Scientist: The target is a putative quinol monooxygenase from Robiginitalea: MKQLDATARFRIKPGQMEPFKKIAAQMIAAVQEKELGAGCLRYDWFYNEELSECLVREIYRDSAAVLQHMENVGPMLGQLLTISELSLQACGTPSEELKKASEGMAITYYHFEAGA

The starting design is a nanobody: EVQLVESGGGLVQPGGSLRLSCAASGGTLNTFFVGWFRQAPGKEREFVAAIFGSIGITAYADSVKGRFTISADNSKNTAYLQMNSLKPEDTAVYYCAKYGSSGRFDWGQGTLVTVSS

Computed backbone of the complex, before any changes:
């Protein structure tokens, strides 16, 4: 099972930046508690307030780790989706189970070819 | 243009049970996120439970874990919320919602659940 490197892009609705950041803090805490250093190798949140956008840089050990992440942060992600729009770009080879779990999401997968 | 219609709400005594249904028309319920939110008087809408994707990964708010069970029947294009061991603090309007590649939530109109002795 291969590592997955994803960038999530949230476009935050007008006036919702502060509520968004509050929920984000809860998600970061949940990942720190249950996932970081195990299934989750990176979980960094970057903001562009002028564009009302947030990028989340995420690295997971494998597809099973991503599935555990979805279960762990699902409630908070549900709240974020009420005040923002989400799209993802993911690098790596998702398992069939992960493809099914992300079905219907605005996600683009890129497979590995070469690196340095 | 997916329409979501909730049903099954009502008045129930503490410790009782209710089963909520969410029927979808004009589109499929099987999507990235289908779930339930609730809003109590004077409070913000909060997440209750969801199913992610076609494999049925579930997530629950801590306040309902072990008491509520979310499920879906794709042949009936319907999601369900089985609510057991109900408490007065579960009193709220319950909303069905779905989210997919459109980037927008589709919401039902809500069904009222009142837990009172």
């Amino acid at each position: 099972m291969k590592q997955l490197d994803a960038t999530a892009r949230f476009r935050i609705k007008p006036g919702q930046m502060e509520p968004f950041k509050k929920i984000a803090a809860q998600m970061i805490a949940a990942v720190q508690e249950k996932e970081l250093g195990a299934g989750c190798l990176r979980y960094d949140w970057f903001y562009n307030e002028e564009l009302s956008e947030c990028l989340v840089r995420e690295i997971y050990r494998d597809s099973a780790a991503v599935l555990q992440h979805m279960e762990n942060v699902g409630p908070m992600l549900g709240q974020l989706l009420t005040i923002s729009e989400l799209s993802l770009q993911a690098c790596g080879t998702p398992s069939e189970e992960l493809k099914k779990a992300s079905e219907g999401m605005a996600i683009t997968y890129y497979h590995f070819e070469a690196g340095a | 243009e997916v329409q979501l219609v909730e049903s099954g709400g009502g008045l129930v005594q503490p410790g009782g049970s209710l089963r909520l249904s969410c029927a979808a028309s004009g589109g499929t319920l099987n999507t990235f996120f289908v779930g339930w939110f609730r809003q109590a008087p004077g409070k913000e809408r909060e997440f209750v439970a969801a199913i992610f994707g076609s494999i049925g990964i579930t997530a629950y708010a801590d306040s309902v874990k072990g008491r509520f069970t979310i499920s879906a029947d794709n042949s009936k294009n319907t999601a369900y919320l089985q609510m057991n061991s109900l408490k007065p603090e579960d009193t709220a309007v319950y909303y069905c919602a779905k989210y997919g590649s459109s980037g927008r939530f589709d919401w039902g109109q809500g069904t009222l659940v009142t837990v009172s002795s």

How does it sit?

Colleague: Everything I say about structures and binding comes from computation, not measurement. Numbering runs sequentially along each chain, with no antibody scheme. The binder's Phe32 nestles against target Met70 and the loop around Glu103, while CDR2 lies along target helices. Binder Tyr99 and Phe105 meet target Leu81, and framework Phe37, Phe47 and Trp107 cover the target from Pro75 to Thr82.

Scientist: What do the binder substitutions Ile55 to Thr and Ile57 to Leu do to the interaction?

Colleague: They are predicted to tighten it, giving the best design so far. Thr55 keeps isoleucine's contacts with target Glu97, Lys100 and Ala101, while Leu57 shifts from target Leu67 and Glu71 to Met70. Threonine may suit its charged neighbours, and leucine the greasy methionine, but neither is tested alone.

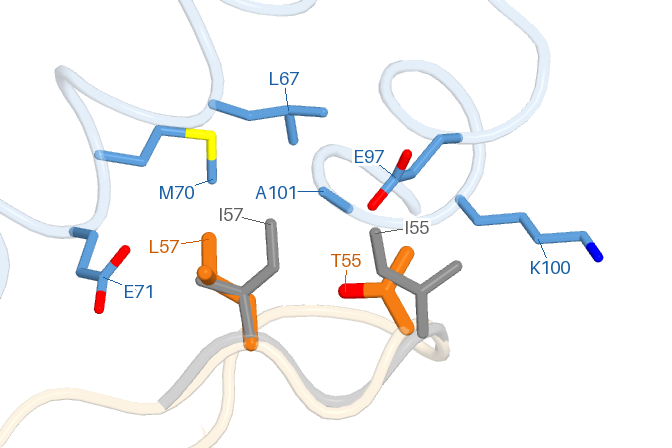
Ile55 to Thr and Ile57 to Leu near target Met70, Glu97 and Lys100, with old side chains gray, new ones orange and target residues blue. Only one of the repeated predictions is pictured each time, with dashes for its possible hydrogen bonds; some don't hold up in repeat predictions, and the text doesn't count them.

Scientist: Building on that, would Phe32 to Tyr and Gly100 to Pro make it hold more firmly?

Colleague: No, far less firmly in the prediction, so both are dropped. Tyr32 keeps most of phenylalanine's contacts but loses target Leu77. Pro100, like glycine, only grazes target Gly104. The hydroxyl may be unwelcome in a greasy site, or proline may strain CDR3.

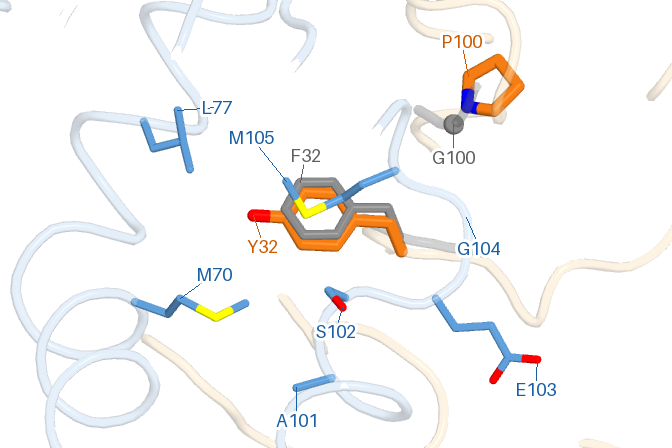
Phe32 to Tyr and Gly100 to Pro, with target Met70, Leu77 and Gly104.

Scientist: Is complex formation favoured by Ser54 to Asp, Ser101 to Gly and Phe105 to Tyr?

Colleague: It is predicted to be about unaffected, and they aren't kept. Asp54 loses serine's hydrogen bonds to target Lys100 and Glu103. Gly101 preserves a backbone bond to target Gly104, and Tyr105 adds a hydrogen bond to target Gly78's backbone while still touching Leu81 and Thr82. Losses and gains may cancel.

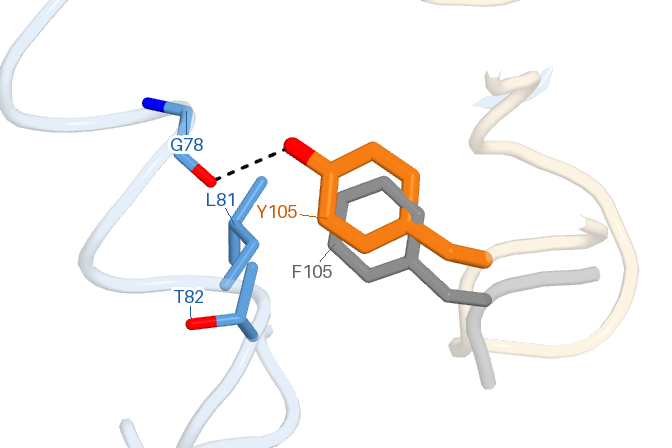
Phe105 to Tyr, with target Gly78, Leu81 and Thr82.

Scientist: What are Tyr99 to Arg and Gly103 to Ile likely to do to binding?

Colleague: They are expected to diminish it greatly, and are discarded. Tyr99 rests on target Leu81 and hydrogen-bonds to Leu86's backbone, while binder Gly103 skims target Glu85. Afterwards the binder cannot be placed reliably. A charge beside leucine, or bulk in place of glycine, could be responsible.

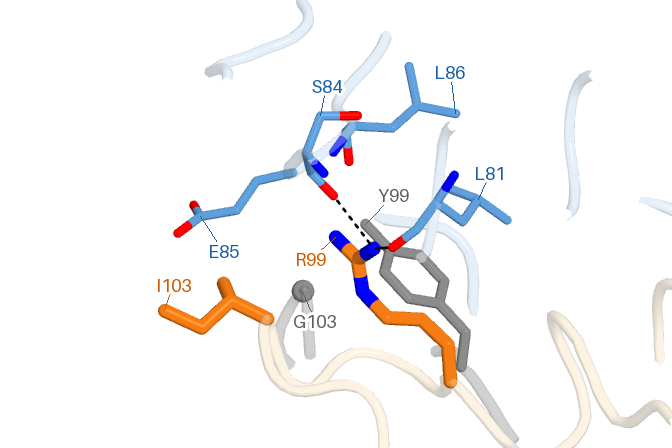
Tyr99 to Arg and Gly103 to Ile, with target Leu81, Glu85 and Leu86.

Scientist: Tell me if Gly103 to Ser, Arg104 to Glu and Phe105 to Leu compromise binding.

Colleague: They don't; they strengthen predicted binding, and this becomes the best design so far. Ser103 forms a backbone hydrogen bond with target strand residue Leu86. Arg104 had no steady partner, but Glu104 makes a salt bridge with target Lys13, despite lying near the like-charged Glu85. Leu105 retains target Leu81 and Thr82. Binder Asn30 gains a bond to target Glu103, while binder Ser101 loses its own to target Gly104. The new polar pairings plausibly help, though no substitution is isolated.

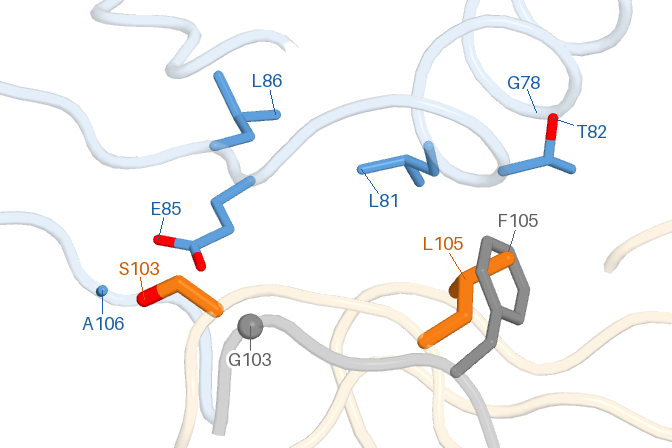
Phe105 to Leu and Gly103 to Ser, with target Leu81, Thr82, Glu85 and Leu86.

Scientist: In the next trial, what does Phe52 to Leu do to the interaction?

Colleague: It loosens the modelled interaction sharply, so Phe52 stays. The ring spans target Met70 and Gly74; leucine reaches only Met70. Binder Leu57 also loses Met70, and binder Asn30 and Tyr99 each lose a hydrogen bond. Glycine leaves a hollow on a helix, which a broad ring probably covers better.

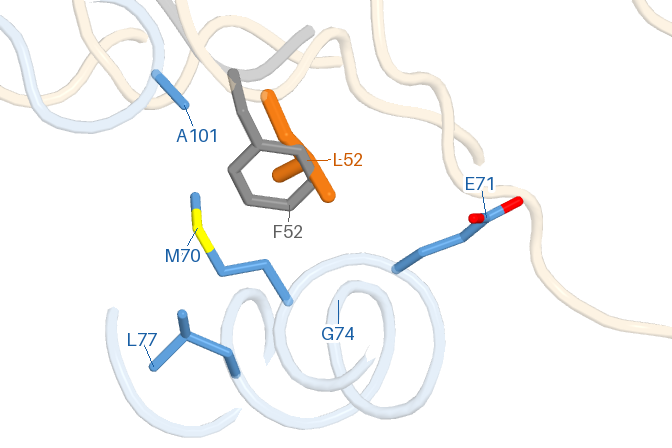
Phe52 to Leu, with target Met70 and Gly74.

Scientist: Would Leu105 to Val give a firmer hold?

Colleague: No, a much weaker one is predicted, and leucine stays. Valine still touches target Leu81 and Thr82, but contacts shift elsewhere, with binder Phe52 losing target Met70 and binder Asn30 losing target Glu103. The shorter side chain may seat the binder differently, though the local contacts don't explain so large a drop.

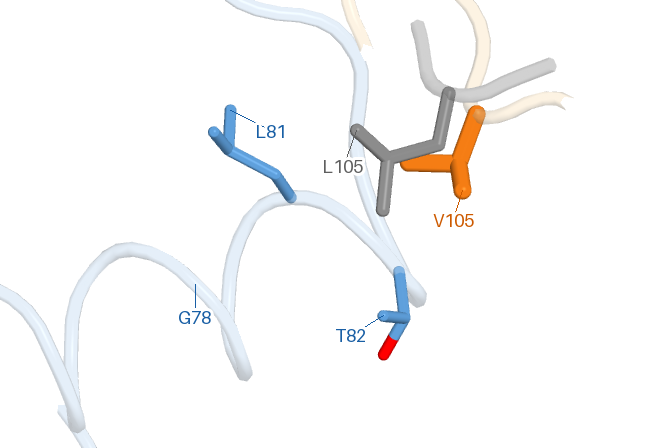
Leu105 to Val, with target Gly78, Leu81 and Thr82.

Scientist: Do Ser54 to Leu, Ser103 to Thr and Leu105 to Thr favour or disfavour the complex?

Colleague: They strongly disfavour it in the prediction, and are dropped. Leu54 touches target Lys100 but loses serine's hydrogen bonds. Thr103 exchanges the backbone bond to target Leu86 for contact with Glu85. Thr105 trades leucine's packing for a bond to target Leu81's backbone. Like valine, it is short and branched near the backbone, which may matter, but any of them could contribute.

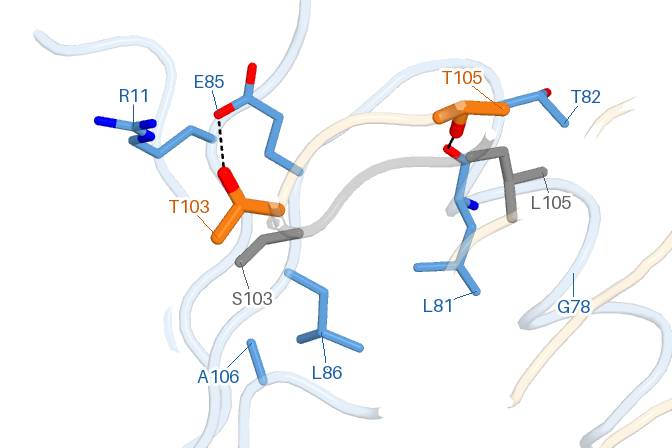
Ser103 to Thr and Leu105 to Thr, with target Leu81, Glu85 and Leu86.

Scientist: What's Val34 to Thr likely to do?

Colleague: Likely nothing to predicted binding, and it isn't adopted. Neither side chain steadily touches the target, and their shapes are similar. Binder Phe32 picks up target Leu86, while binder Leu57 loses target Met70.

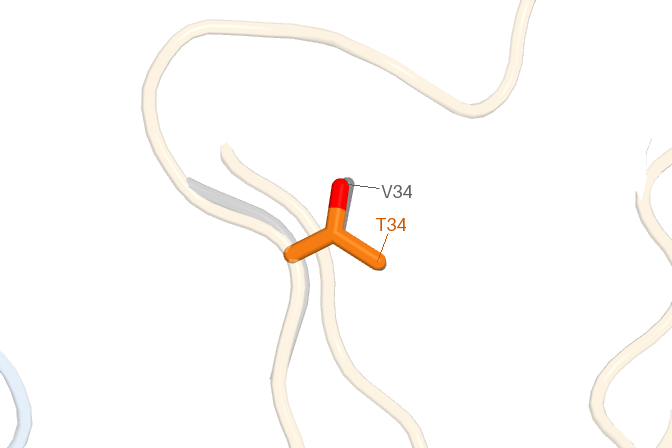
Val34 to Thr, with no target residue close enough to draw.

Scientist: Tell me if Ser54 to Tyr compromises binding.

Colleague: Yes, predicted binding is compromised, so serine remains. Serine bonds backbone to backbone with target Lys100 and also hydrogen-bonds to Glu103. Tyrosine merely leans on both. Its bulk probably prevents the close approach those bonds need.

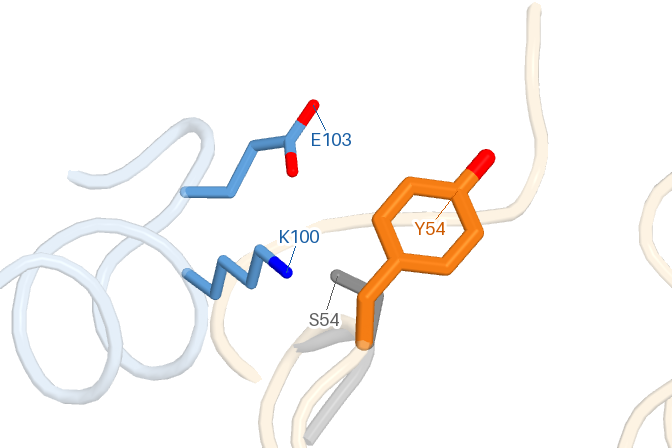
Ser54 to Tyr, with target Lys100 and Glu103.

Scientist: What do Phe33 to Asn, Ser54 to Ala and Ser103 to Arg do to the interaction?

Colleague: They are predicted to loosen it severely, and none is kept. With no dependable placement, I can only describe what is at stake: Phe33's cover over target Gly78 and Leu81, Ser54's hydroxyl near target Glu103, and Ser103's backbone bond to target Leu86. Their separate costs are unknown.

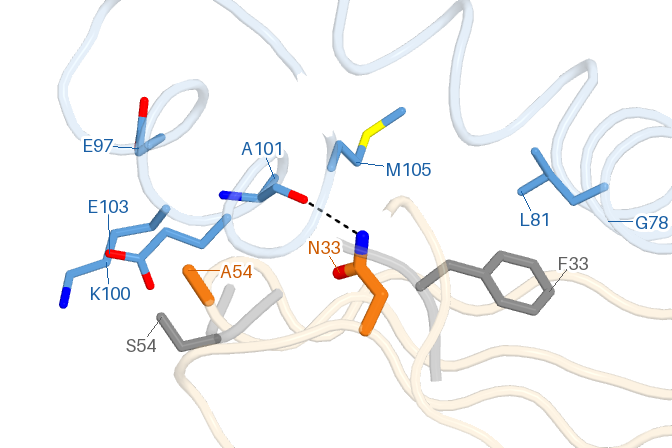
Phe33 to Asn and Ser54 to Ala, with target Gly78, Leu81, Lys100 and Glu103.

Scientist: With Phe32 to Val and Phe52 to Asn, would it hold on more firmly?

Colleague: No, far less firmly by prediction, so both rings stay. They normally converge on target Met70, with Phe32 also reaching Leu77 and Met105. The new design finds no convincing position, presumably because smaller side chains leave that hydrophobic patch poorly covered.

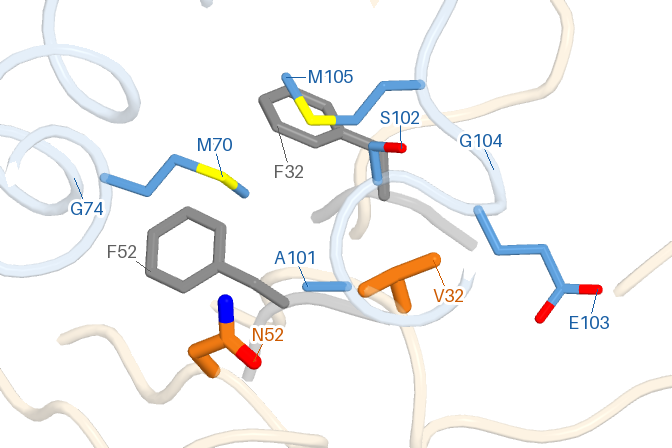
Phe32 to Val and Phe52 to Asn, with target Met70, Gly74 and Met105.

Scientist: Is the complex favoured by Thr31 to Ile, Phe32 to Tyr and Tyr99 to Phe?

Colleague: It is heavily disfavoured in the model, and they are set aside. Ile31 loses threonine's bond to target Glu103's backbone. Tyr32 leaves target Met70, Leu77 and Met105, touching only Glu103 and Gly104. Phe99 keeps target Leu81 but, without a hydroxyl, loses the bonds to the backbones of Leu86 and Ala106. Hydroxyl placement seems to matter, although these effects are entangled.

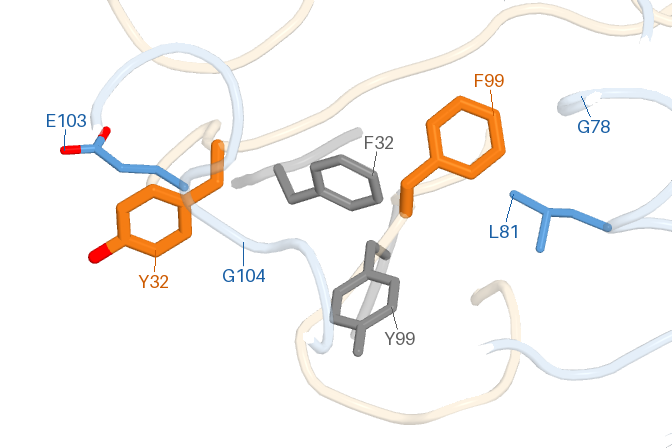
Phe32 to Tyr and Tyr99 to Phe, with the old binder laid onto the new pose beside target Leu81, Glu103 and Gly104.

Scientist: What's Gly56 to Asp likely to do to binding?

Colleague: It is expected to enhance it, making this the best design so far. Neither residue has a steady target contact, but binder Ser54 gains a backbone bond to target Glu103, and binder Phe32 reaches target Leu86. Replacing flexible glycine may steady CDR2, though that is an inference.

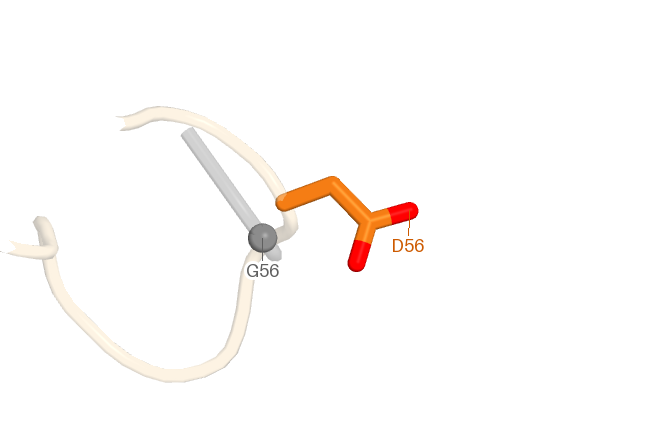
Gly56 to Asp, with no target residue near enough to show.

Scientist: Tell me if Phe33 to Leu compromises binding from there.

Colleague: No, predicted binding is intact, though the substitution isn't carried forward. Leucine only brushes target Gly78 and Leu81, where the ring sat snugly. Binder Thr31 loses its hydrogen bond and Phe32 its contact with target Leu86, but the backbones of binder Arg45 and Phe47 gain bonds to target Gln79, perhaps compensating.

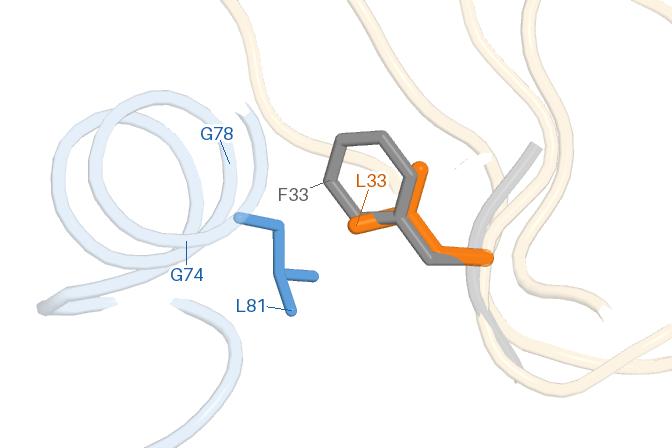
Phe33 to Leu, with target Gly74, Gly78 and Leu81.

Scientist: What do Phe33 to Asp, Tyr99 to Val and Ser103 to Gly do to the interaction?

Colleague: They loosen it drastically in the prediction, and are discarded. No trustworthy arrangement emerges. Aspartate would put a charge by target Leu81, and valine lacks tyrosine's reach and hydroxyl. Those seem likelier causes than glycine, which the starting design has at binder position 103.

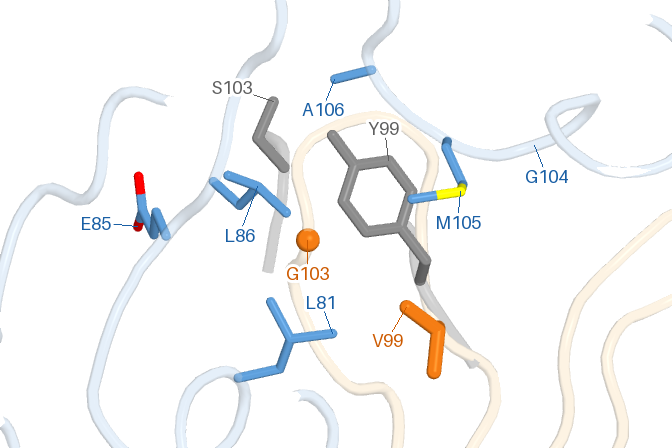
Tyr99 to Val and Ser103 to Gly, with target Leu81, Leu86 and Ala106.

Scientist: Would Phe32 to Leu and Ala59 to Val make the hold firmer?

Colleague: No, the predicted hold is much weaker, and neither is kept. Leu32 loses the ring's hydrophobic contacts and just skims target Glu103 and Gly104, while binder Asn30 and Thr31 lose their bonds to Glu103. Val59 adds target Glu71 to alanine's Gly74 and Pro75. Losing the ring looks the likelier cause, but valine could also crowd the helix.

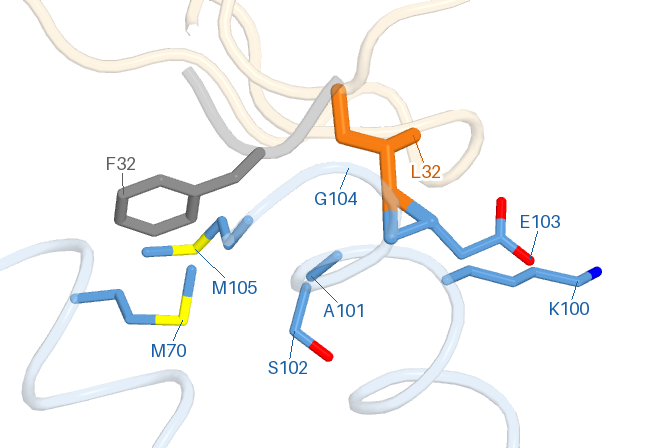
Phe32 to Leu, with target Met70, Glu103, Gly104 and Met105.

Scientist: Which design is best overall?

Colleague: The one carrying Ile55 to Thr, Gly56 to Asp, Ile57 to Leu, Gly103 to Ser, Arg104 to Glu and Phe105 to Leu. It is predicted to bind far better than the start, with a confidently modelled interface. Its sequence is: EVQLVESGGGLVQPGGSLRLSCAASGGTLNTFFVGWFRQAPGKEREFVAAIFGSTDLTAYADSVKGRFTISADNSKNTAYLQMNSLKPEDTAVYYCAKYGSSSELDWGQGTLVTVSS

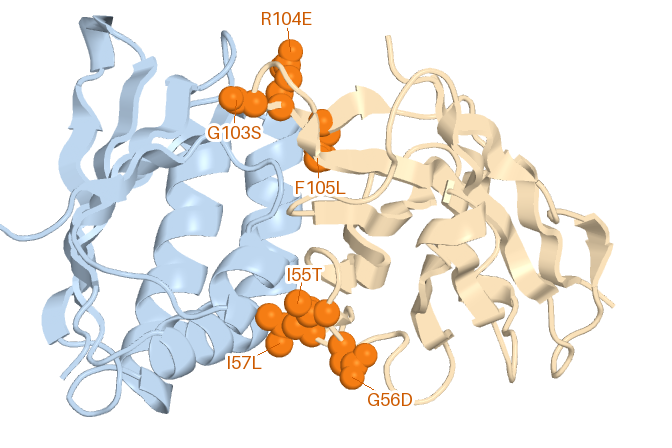
The whole final complex, with the target pale blue, the binder pale orange and side chains differing from the start as orange spheres.

Scientist: So what does this target want from a binder?

Colleague: The predictions favour hydrophobic cover bordered by hydrogen bonds. Binder Phe32 and Phe52 cover the patch around target Met70, and Tyr99 touches target Leu81 while bonding to the target backbone. Binder Leu105 and the framework aromatics cover the helix from target Pro75 to Thr82, and binder position 33 accepts phenylalanine or leucine.

Around the edges, they favour small polar binder residues at 30, 31 and 54 facing target Glu103, and aspartate at 56. Binder Thr55 and Leu57 do well together, as do Ser103, Glu104 and Leu105, with the serine against the target's strand and the glutamate by its Lys13.

In the binder, they argue against leucine at 52, valine at 105 and tyrosine at 54. On evidence from combined substitutions only, they also discourage replacing Phe32 or Tyr99, or putting a polar side chain at 33.